# Reading the interface between a minibinder and a DUF1036 protein

The target is a DUF1036 domain-containing protein from Hypericibacter, or possibly one domain of it: MMRWVKWLGLAVAAAWMTFATTPAHADYLICNKSSYKVYAAFGYWDAGQKAWTSEGWWTLEKGSCATVYKANLDQKKYYVYAESVDRDYFWDGNFPFCATDNEFTITGDSDCKSRGYYSINFFEVDVGDNRDWTTDLTD

The starting binder is a 68-residue minibinder: QAEPPAWALAQLDSDEDEAHFRRFLLPLFKAQGGTDDAEFQQRIANGVTPEDIAAYRESKKKRKRIKQ

Predicted structure:
């Protein structure tokens, strides 16, 4: 009888390996690797709304990151704007999106002023087929 | 959002330039003890001075665009 009890302990250890799960999605991060405190905004295609969408403002201390998009990336192109709080440095480009003075989520990138917003030029990021991404702001 | 007075808008080159002007004023407003959006919108609508425009133009001369 005692010889058979030795083998019951090995079966329990295997069950824990089959229930491990991984996160369901990856994210878009903006990391402030510049010498400055920055404000950042993010632009993306909202497939559900069928519209270019912008979000802001993220306040990034020197050396910090923000998660600006909490889903798997399903587009090749994303858009970022940043400015230093001291106003000396701008990370921008040629792609206009709407923004405001305060925190925002704005559907649509046209008619910003007539809707009570303003337009700011974002830079484009090509993430290819990657499902997550990190944009580092450097000076 | 409140619009700057017409005389101030006439000193700005575009809607984008107005955006940068508002973002220039915002940290100054906060540094002077400003705390809420309604108060900032009053600063924009009723409190813009020629000195604000002049200071913005000096700041604009110093700023640098960073390529990614």
């Amino acid at each position: 009888m005692m010889r058979w009890v030795k083998w019951l302990g090995l079966a329990v250890a295997a069950a824990w390996m089959t229930f491990a799960t991984t996160p369901a999605h990856a994210d878009y991060l903006i990391c402030n690797k510049s010498s400055y405190k920055v404000y950042a905004a993010f632009g993306y295609w909202d497939a559900g709304q069928k519209a270019w969408t912008s979000e802001g403002w993220w306040t990034l201390e020197k050396g910090s990151c923000a998660t600006v998009y909490k889903a798997n990336l399903d587009q090749k192109k994303y858009y970022v704007y940043a400015e230093s709080v001291d106003r000396d440095y701008f990370w921008d480009g040629n792609f206009p999106f709407c923004a405001t003075d305060n925190e925002f989520t704005i559907t649509g990138d046209s008619d910003c002023k007539s809707r009570g917003y303003y337009s700011i030029n974002f830079f484009e990021v090509d993430v290819g087929d990657n499902r997550d991404w990190t944009t580092d702001l450097t000076d | 959002q409140a619009e700057p007075p017409a005389w101030a808008l006439a000193q700005l080159d575009s809607d984008e330039d107005e955006a940068h002007f508002r973002r220039f004023l915002l940290p100054l407003f906060k540094a002077q003890g400003g705390t809420d959006d309604a108060e900032f919108q009053q600063r924009i609508a009723n409190g813009v001075t020629p000195e604000d425009i002049a200071a913005y133009r000096e700041s604009k001369k110093k700023r640098k665009r960073i390529k990614q």

The site consists mostly of strands and loops. The binder's second helix lies across target residues W57, E83, R87, K113 and Y118, while its N-terminus and third helix approach target T100, D101 and N102. Its C-terminal tail runs along target residues D88 to D92, pairing backbone to backbone.

Nothing here comes from an experiment: structures and binding effects alike are computational predictions. Each variant carries swaps in the binder and is compared with the current lead, initially the starting design.

## E to V at position 3, Q to L at 41, K to Y at 64

Predicted binding is sharply reduced, and no reliable pose emerges. In the lead, binder E3 grazes target K113, Q41 hydrogen-bonds to target D101, and K64 rests on target Y89 while pairing with the backbone of D88 and F90. Two polar groups go and the tail gains a bulky ring, but their effects cannot be separated.

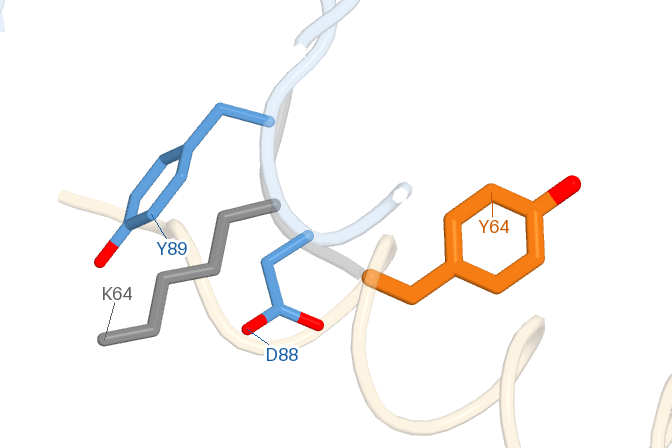
K to Y at position 64, overlaid on the lead's pose near target D88 and Y89, with the old side chain gray, the new one orange and target residues blue. The close-ups each come from a single predicted structure, whose polar contacts are dashed; the text follows the consensus of the predictions, so the two can differ.

## E to P at position 18, F to N at 24, R to H at 65

Together these swaps are predicted to be very harmful, leaving the placement uncertain. Binder E18 and R65 form salt bridges with target K113 and D92 in the lead, and F24 lies against target R87. Besides giving up charges and a ring, the variant puts proline inside a helix, which may distort it.

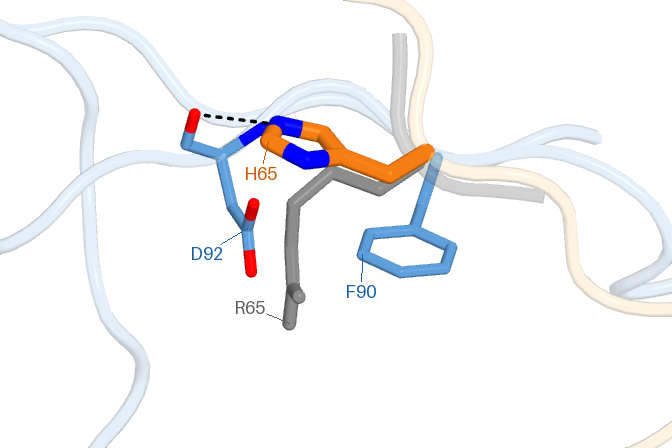
R to H at position 65, beside target F90 and D92.

## L to I at position 28, R to M at 63, R to S at 65

Predicted binding is essentially unchanged, so the lead stays. Binder position 28 loses a marginal touch on target R87. M63 keeps the arginine's packing on target F90 but not D88, and S65 replaces the salt bridge to target D92 with a hydrogen bond. Neither tail charge seems essential.

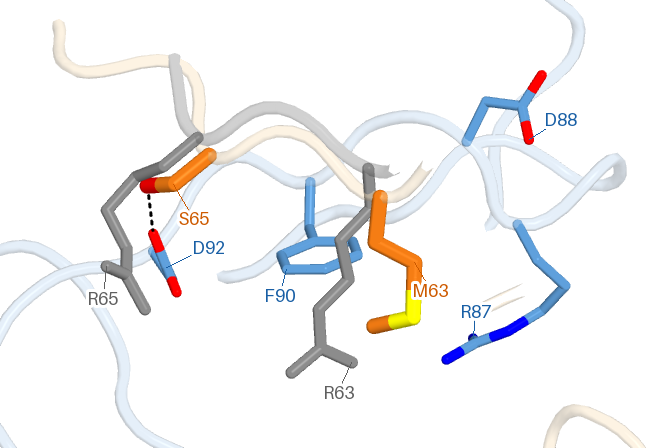
R to M at position 63 and R to S at 65, with target R87, D88, F90 and D92.

## R to N at position 23, F to Y at 24, I to Y at 66

This variant suffers a large drop in predicted binding and has no dependable pose. In the lead, binder R23 lies on target W57 and forms a salt bridge with E83, F24 meets target R87, and I66 nestles against target Y89, W91 and D139. Short, neutral asparagine cannot supply that bridge, though either tyrosine could also be responsible.

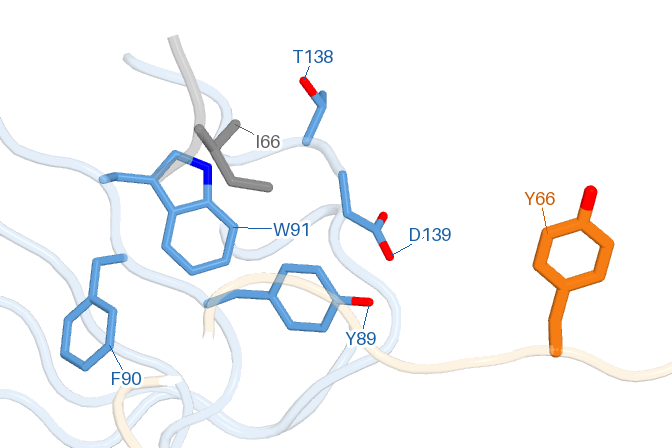
I to Y at position 66, overlaid on the lead's pose near target Y89, W91 and D139.

## E to I at position 3

Alone, this swap is predicted to be very harmful, and the model cannot place the binder with confidence. Binder E3 only brushes target K113, so the contacts do not explain so large a loss. Attraction between the opposite charges may matter more than that touch suggests.

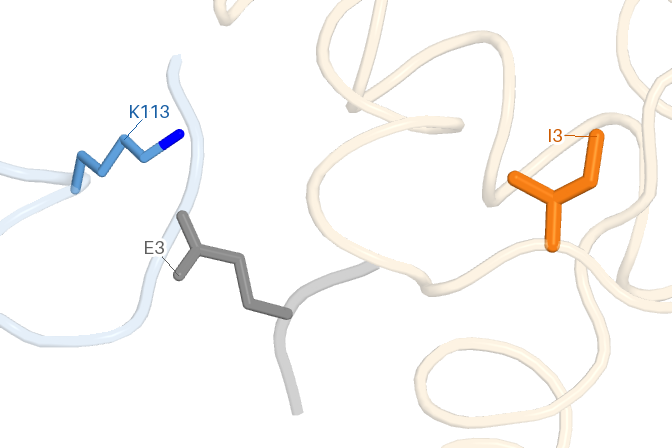
E to I at position 3, overlaid on the lead's pose near target K113.

## A to E at position 6, E to Q at 16, H to S at 20

Predicted binding is improved, and this variant becomes the current lead. Binder E16 sat near the like-charged target D92; neutral Q16 avoids that pairing, hydrogen-bonds to target S119 and packs against S119 and N121. Where H20 skimmed target Y81, S20 hydrogen-bonds to target R87. Position 6 makes no lasting contact either way. Less repulsion and new hydrogen bonds are plausible causes, but no swap is isolated.

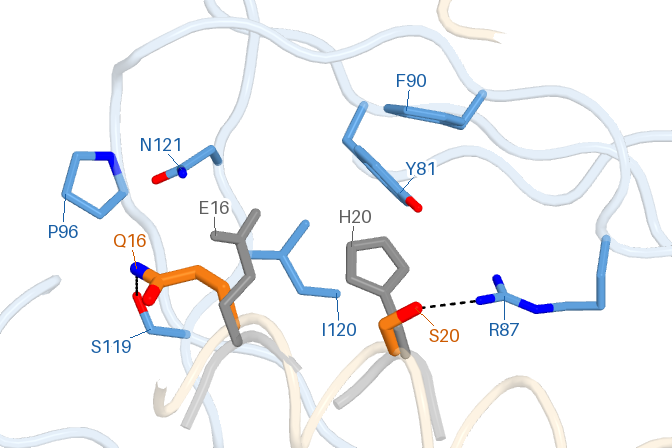
E to Q at position 16 and H to S at 20, with target Y81, R87, S119 and N121.

## E to Q at position 3

The swap reduces predicted binding. In the new lead, binder E3 packs against target K113 and forms a salt bridge with it, whereas Q3 hardly reaches it. Glutamine keeps the shape but drops the charge, so this result and the isoleucine one both suggest that the acid matters.

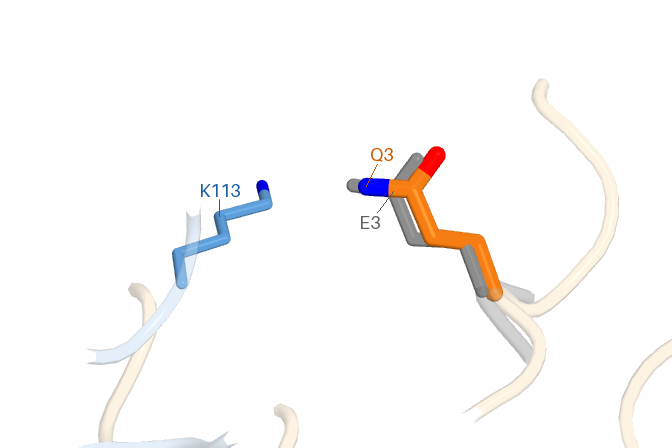
E to Q at position 3, beside target K113.

## Q to E at position 16, L to R at 26, R to K at 65

Predicted binding falls steeply. Binder E16 loses the hydrogen bond to target S119 and only grazes N121. R26 adds hydrogen bonds to target D101 and N102, which leucine could not make, and K65 keeps the bridge to target D92. Meanwhile binder Q1 loses its hold on target T100 and D101, perhaps displaced by R26. New contacts need not add up to a gain.

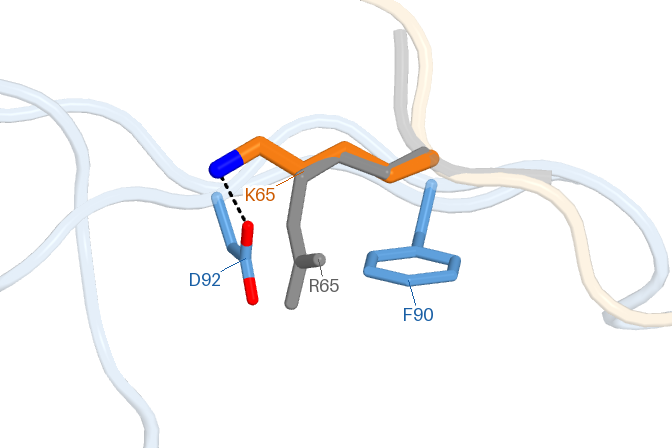
R to K at position 65, with target F90 and D92.

## R to K at position 23, K to S at 30, D to E at 37

The combination is predicted to be strongly harmful and yields no trustworthy pose. In the lead, binder R23 engages target W57 and E83, K30 skims target Y39, and D37 hydrogen-bonds to target N102 near the acidic D101. Lysine lacks arginine's flat guanidinium group, which suits a ring beside an acid, but the other swaps may contribute.

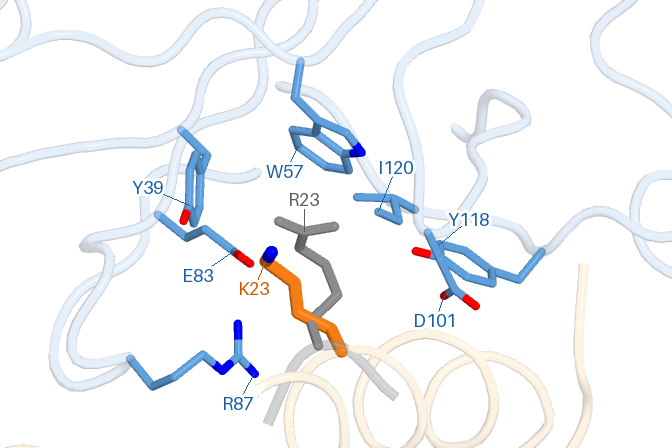
R to K at position 23, overlaid on the lead's pose among target W57, E83, R87 and Y118.

## Q to A at position 1, E to K at 3, F to Y at 40

Here predicted binding is greatly reduced. Binder A1 keeps only a backbone bond to target G116, giving up glutamine's contacts with T100, D101 and Y118. K3 loses the bridge to target K113, while Y40 lies on target D101 as phenylalanine did. The charge reversal fits the earlier losses at position 3, although trimming Q1 may also cost something.

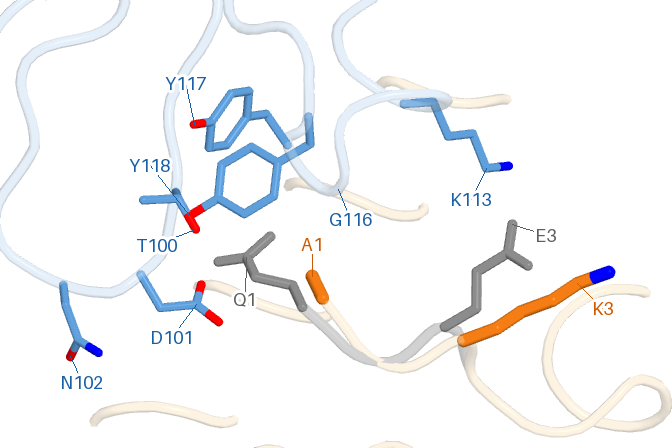
Q to A at position 1 and E to K at 3, with target T100, D101, K113, G116 and Y118.

## P to A at position 27

This single swap is predicted to be very helpful and is carried forward. Binder P27 has no stable contact in the current lead, but A27 packs against target R87. Binder R23 now does too, and R22 gains packing on target D101. Alanine restores a backbone NH, which probably lets the second helix settle more regularly onto the site.

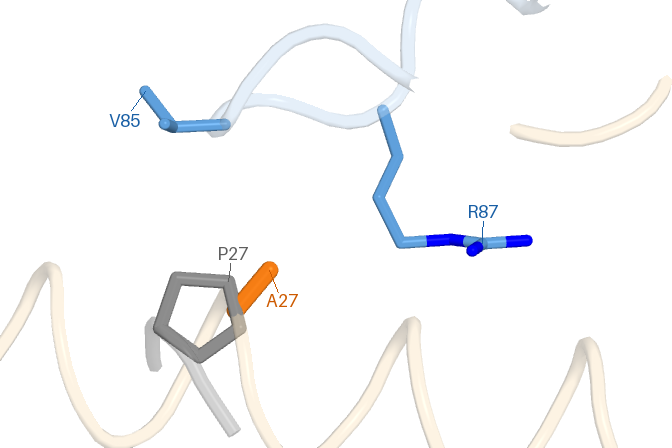
P to A at position 27, near target V85 and R87.

## Q to E at position 68

The swap is predicted to be harmless, though without benefit, and is not kept. Binder E68 still touches target F123 but loses glutamine's packing on W91 and its hydrogen bond to the D136 backbone. Those terminal contacts appear to contribute little.

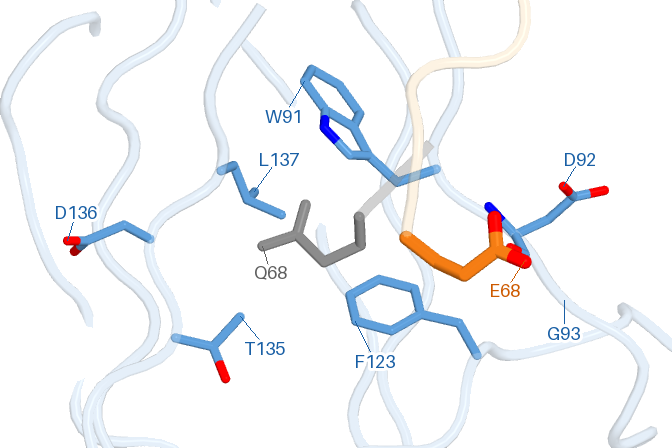
Q to E at position 68, with target W91, F123 and D136.

## R to N at position 65

Predicted binding holds level, and the lead stands. Binder N65 stays against target F90 and trades the salt bridge with D92 for a hydrogen bond; elsewhere, binder D15 loses its bridge to target K113. As with serine, a neutral polar group seems sufficient here.

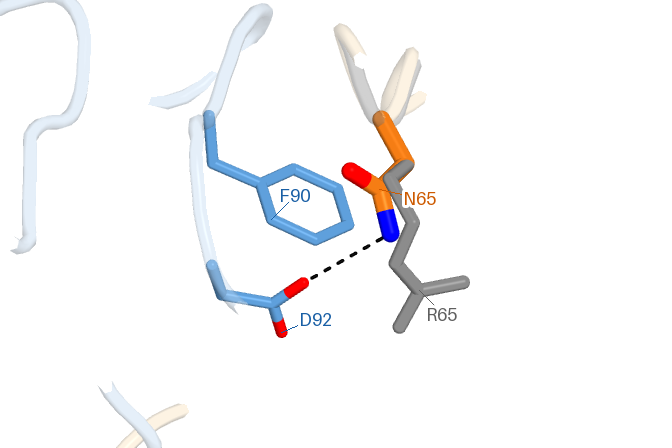
R to N at position 65, beside target F90 and D92.

## D to N at position 37, Q to N at 41, S to D at 59

The trio improves predicted binding and gives a new lead. Binder N37 keeps the hydrogen bond to target N102 without placing an acid near D101. N41 gives up glutamine's bond to target D101, and D59 forms a salt bridge with target R87 where serine had no steady partner. Better charge matching may explain the gain, but the credit cannot be divided.

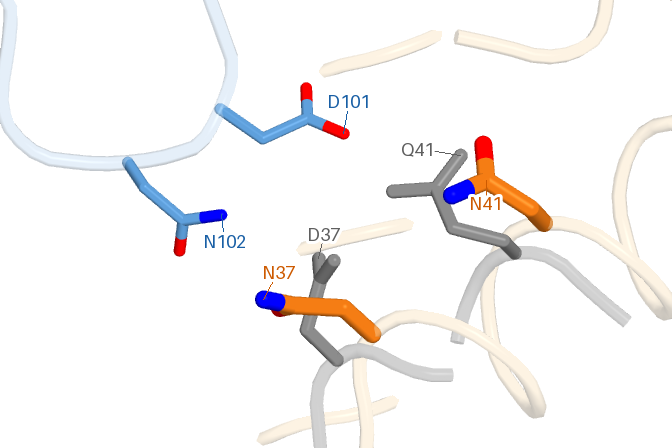
D to N at position 37 and Q to N at 41, near target D101 and N102.

## D to E at position 59, K to W at 64, I to M at 66

Predicted binding is much reduced, with no convincing pose. In the lead, binder D59 bridges to target R87, while K64 and I66 both pack on target Y89 and pair with the F90 backbone. A large ring and the loss of isoleucine's strand-favoring branch could disturb that pairing.

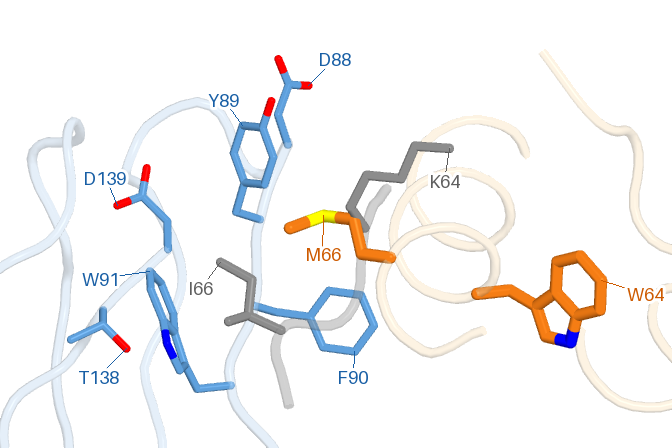
K to W at position 64 and I to M at 66, overlaid on the lead's pose along target D88, Y89, F90 and W91.

## R to K at position 23, K to A at 62, I to S at 66

These swaps are predicted to do substantial harm, and the pose becomes uncertain. In the lead, binder R23 contacts target W57, E83 and Y118, K62 bridges to target D88, and I66 covers target Y89 and W91. Alanine cannot form that bridge and serine offers little hydrophobic surface, so the lysine swap need not be the cause.

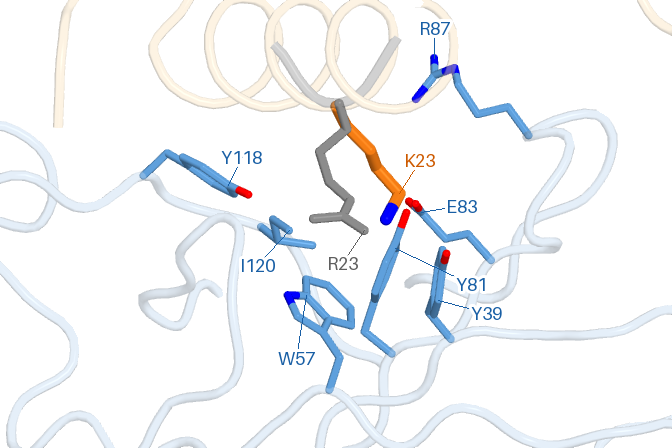
R to K at position 23, overlaid on the lead's pose near target W57, E83 and Y118.

## D to E at position 59

On its own, this swap leaves predicted binding about the same and is not adopted. Binder E59 preserves the salt bridge to target R87 and adds packing there, while binder R63 loses its own. Either acid seems to fit, which points to positions 64 and 66 as the likelier trouble in the earlier variant containing E59.

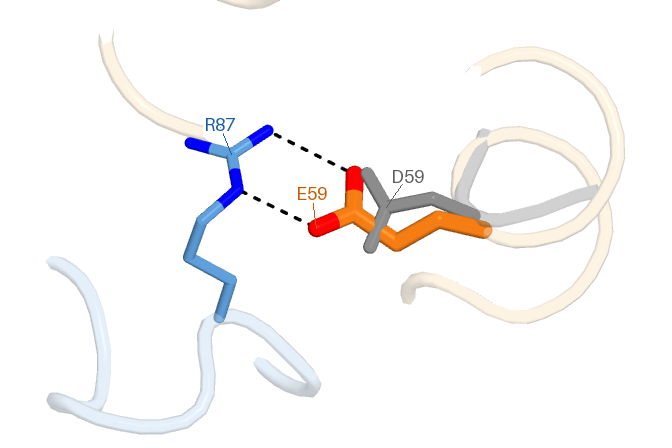
D to E at position 59, beside target R87.

## The final design

The best design overall is the last lead: QAEPPEWALAQLDSDQDEASFRRFLLALFKAQGGTDNAEFNQRIANGVTPEDIAAYREDKKKRKRIKQ

It carries A to E at position 6, E to Q at 16, H to S at 20, P to A at 27, D to N at 37, Q to N at 41 and S to D at 59. Its predicted binding is greatly improved over the start, and its interface is modelled with confidence.

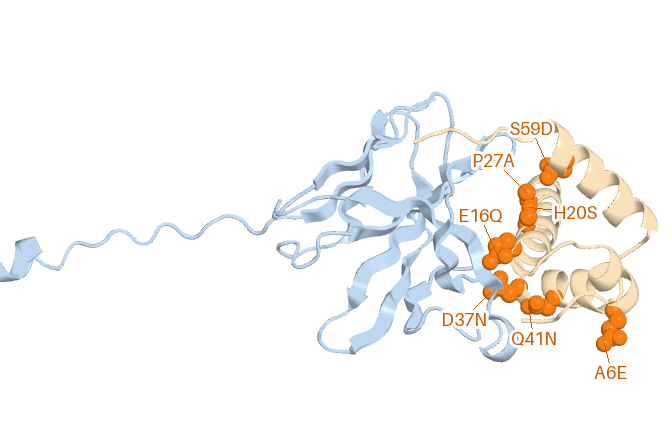
The final complex, with the target pale blue, the binder pale orange and side chains that differ from the start as orange spheres.

## What this target wants from a binder

The clearest evidence comes from single swaps. The predictions favor glutamate at binder position 3, near target K113, although that contact is not steady in the final model, and alanine over proline at 27, against target R87.

Grouped swaps suggest neutral amides at binder positions 16 and 37, near target D92 and D101, and serine at 20 with an acid at 59, both meeting target R87. Binder R23, set against target W57, E83 and Y118, appears to anchor the helix, while K64 and I66 hold the tail along target Y89 to W91. Every variant altering these three is predicted to fare badly, though none tests one alone.

Binder positions 63, 65 and 68 look more forgiving. The predictions discourage removing the charge at 3 and, more tentatively, placing acids beside target acids, adding proline to the second helix, or crowding the tail at 64 and 66 with aromatic rings.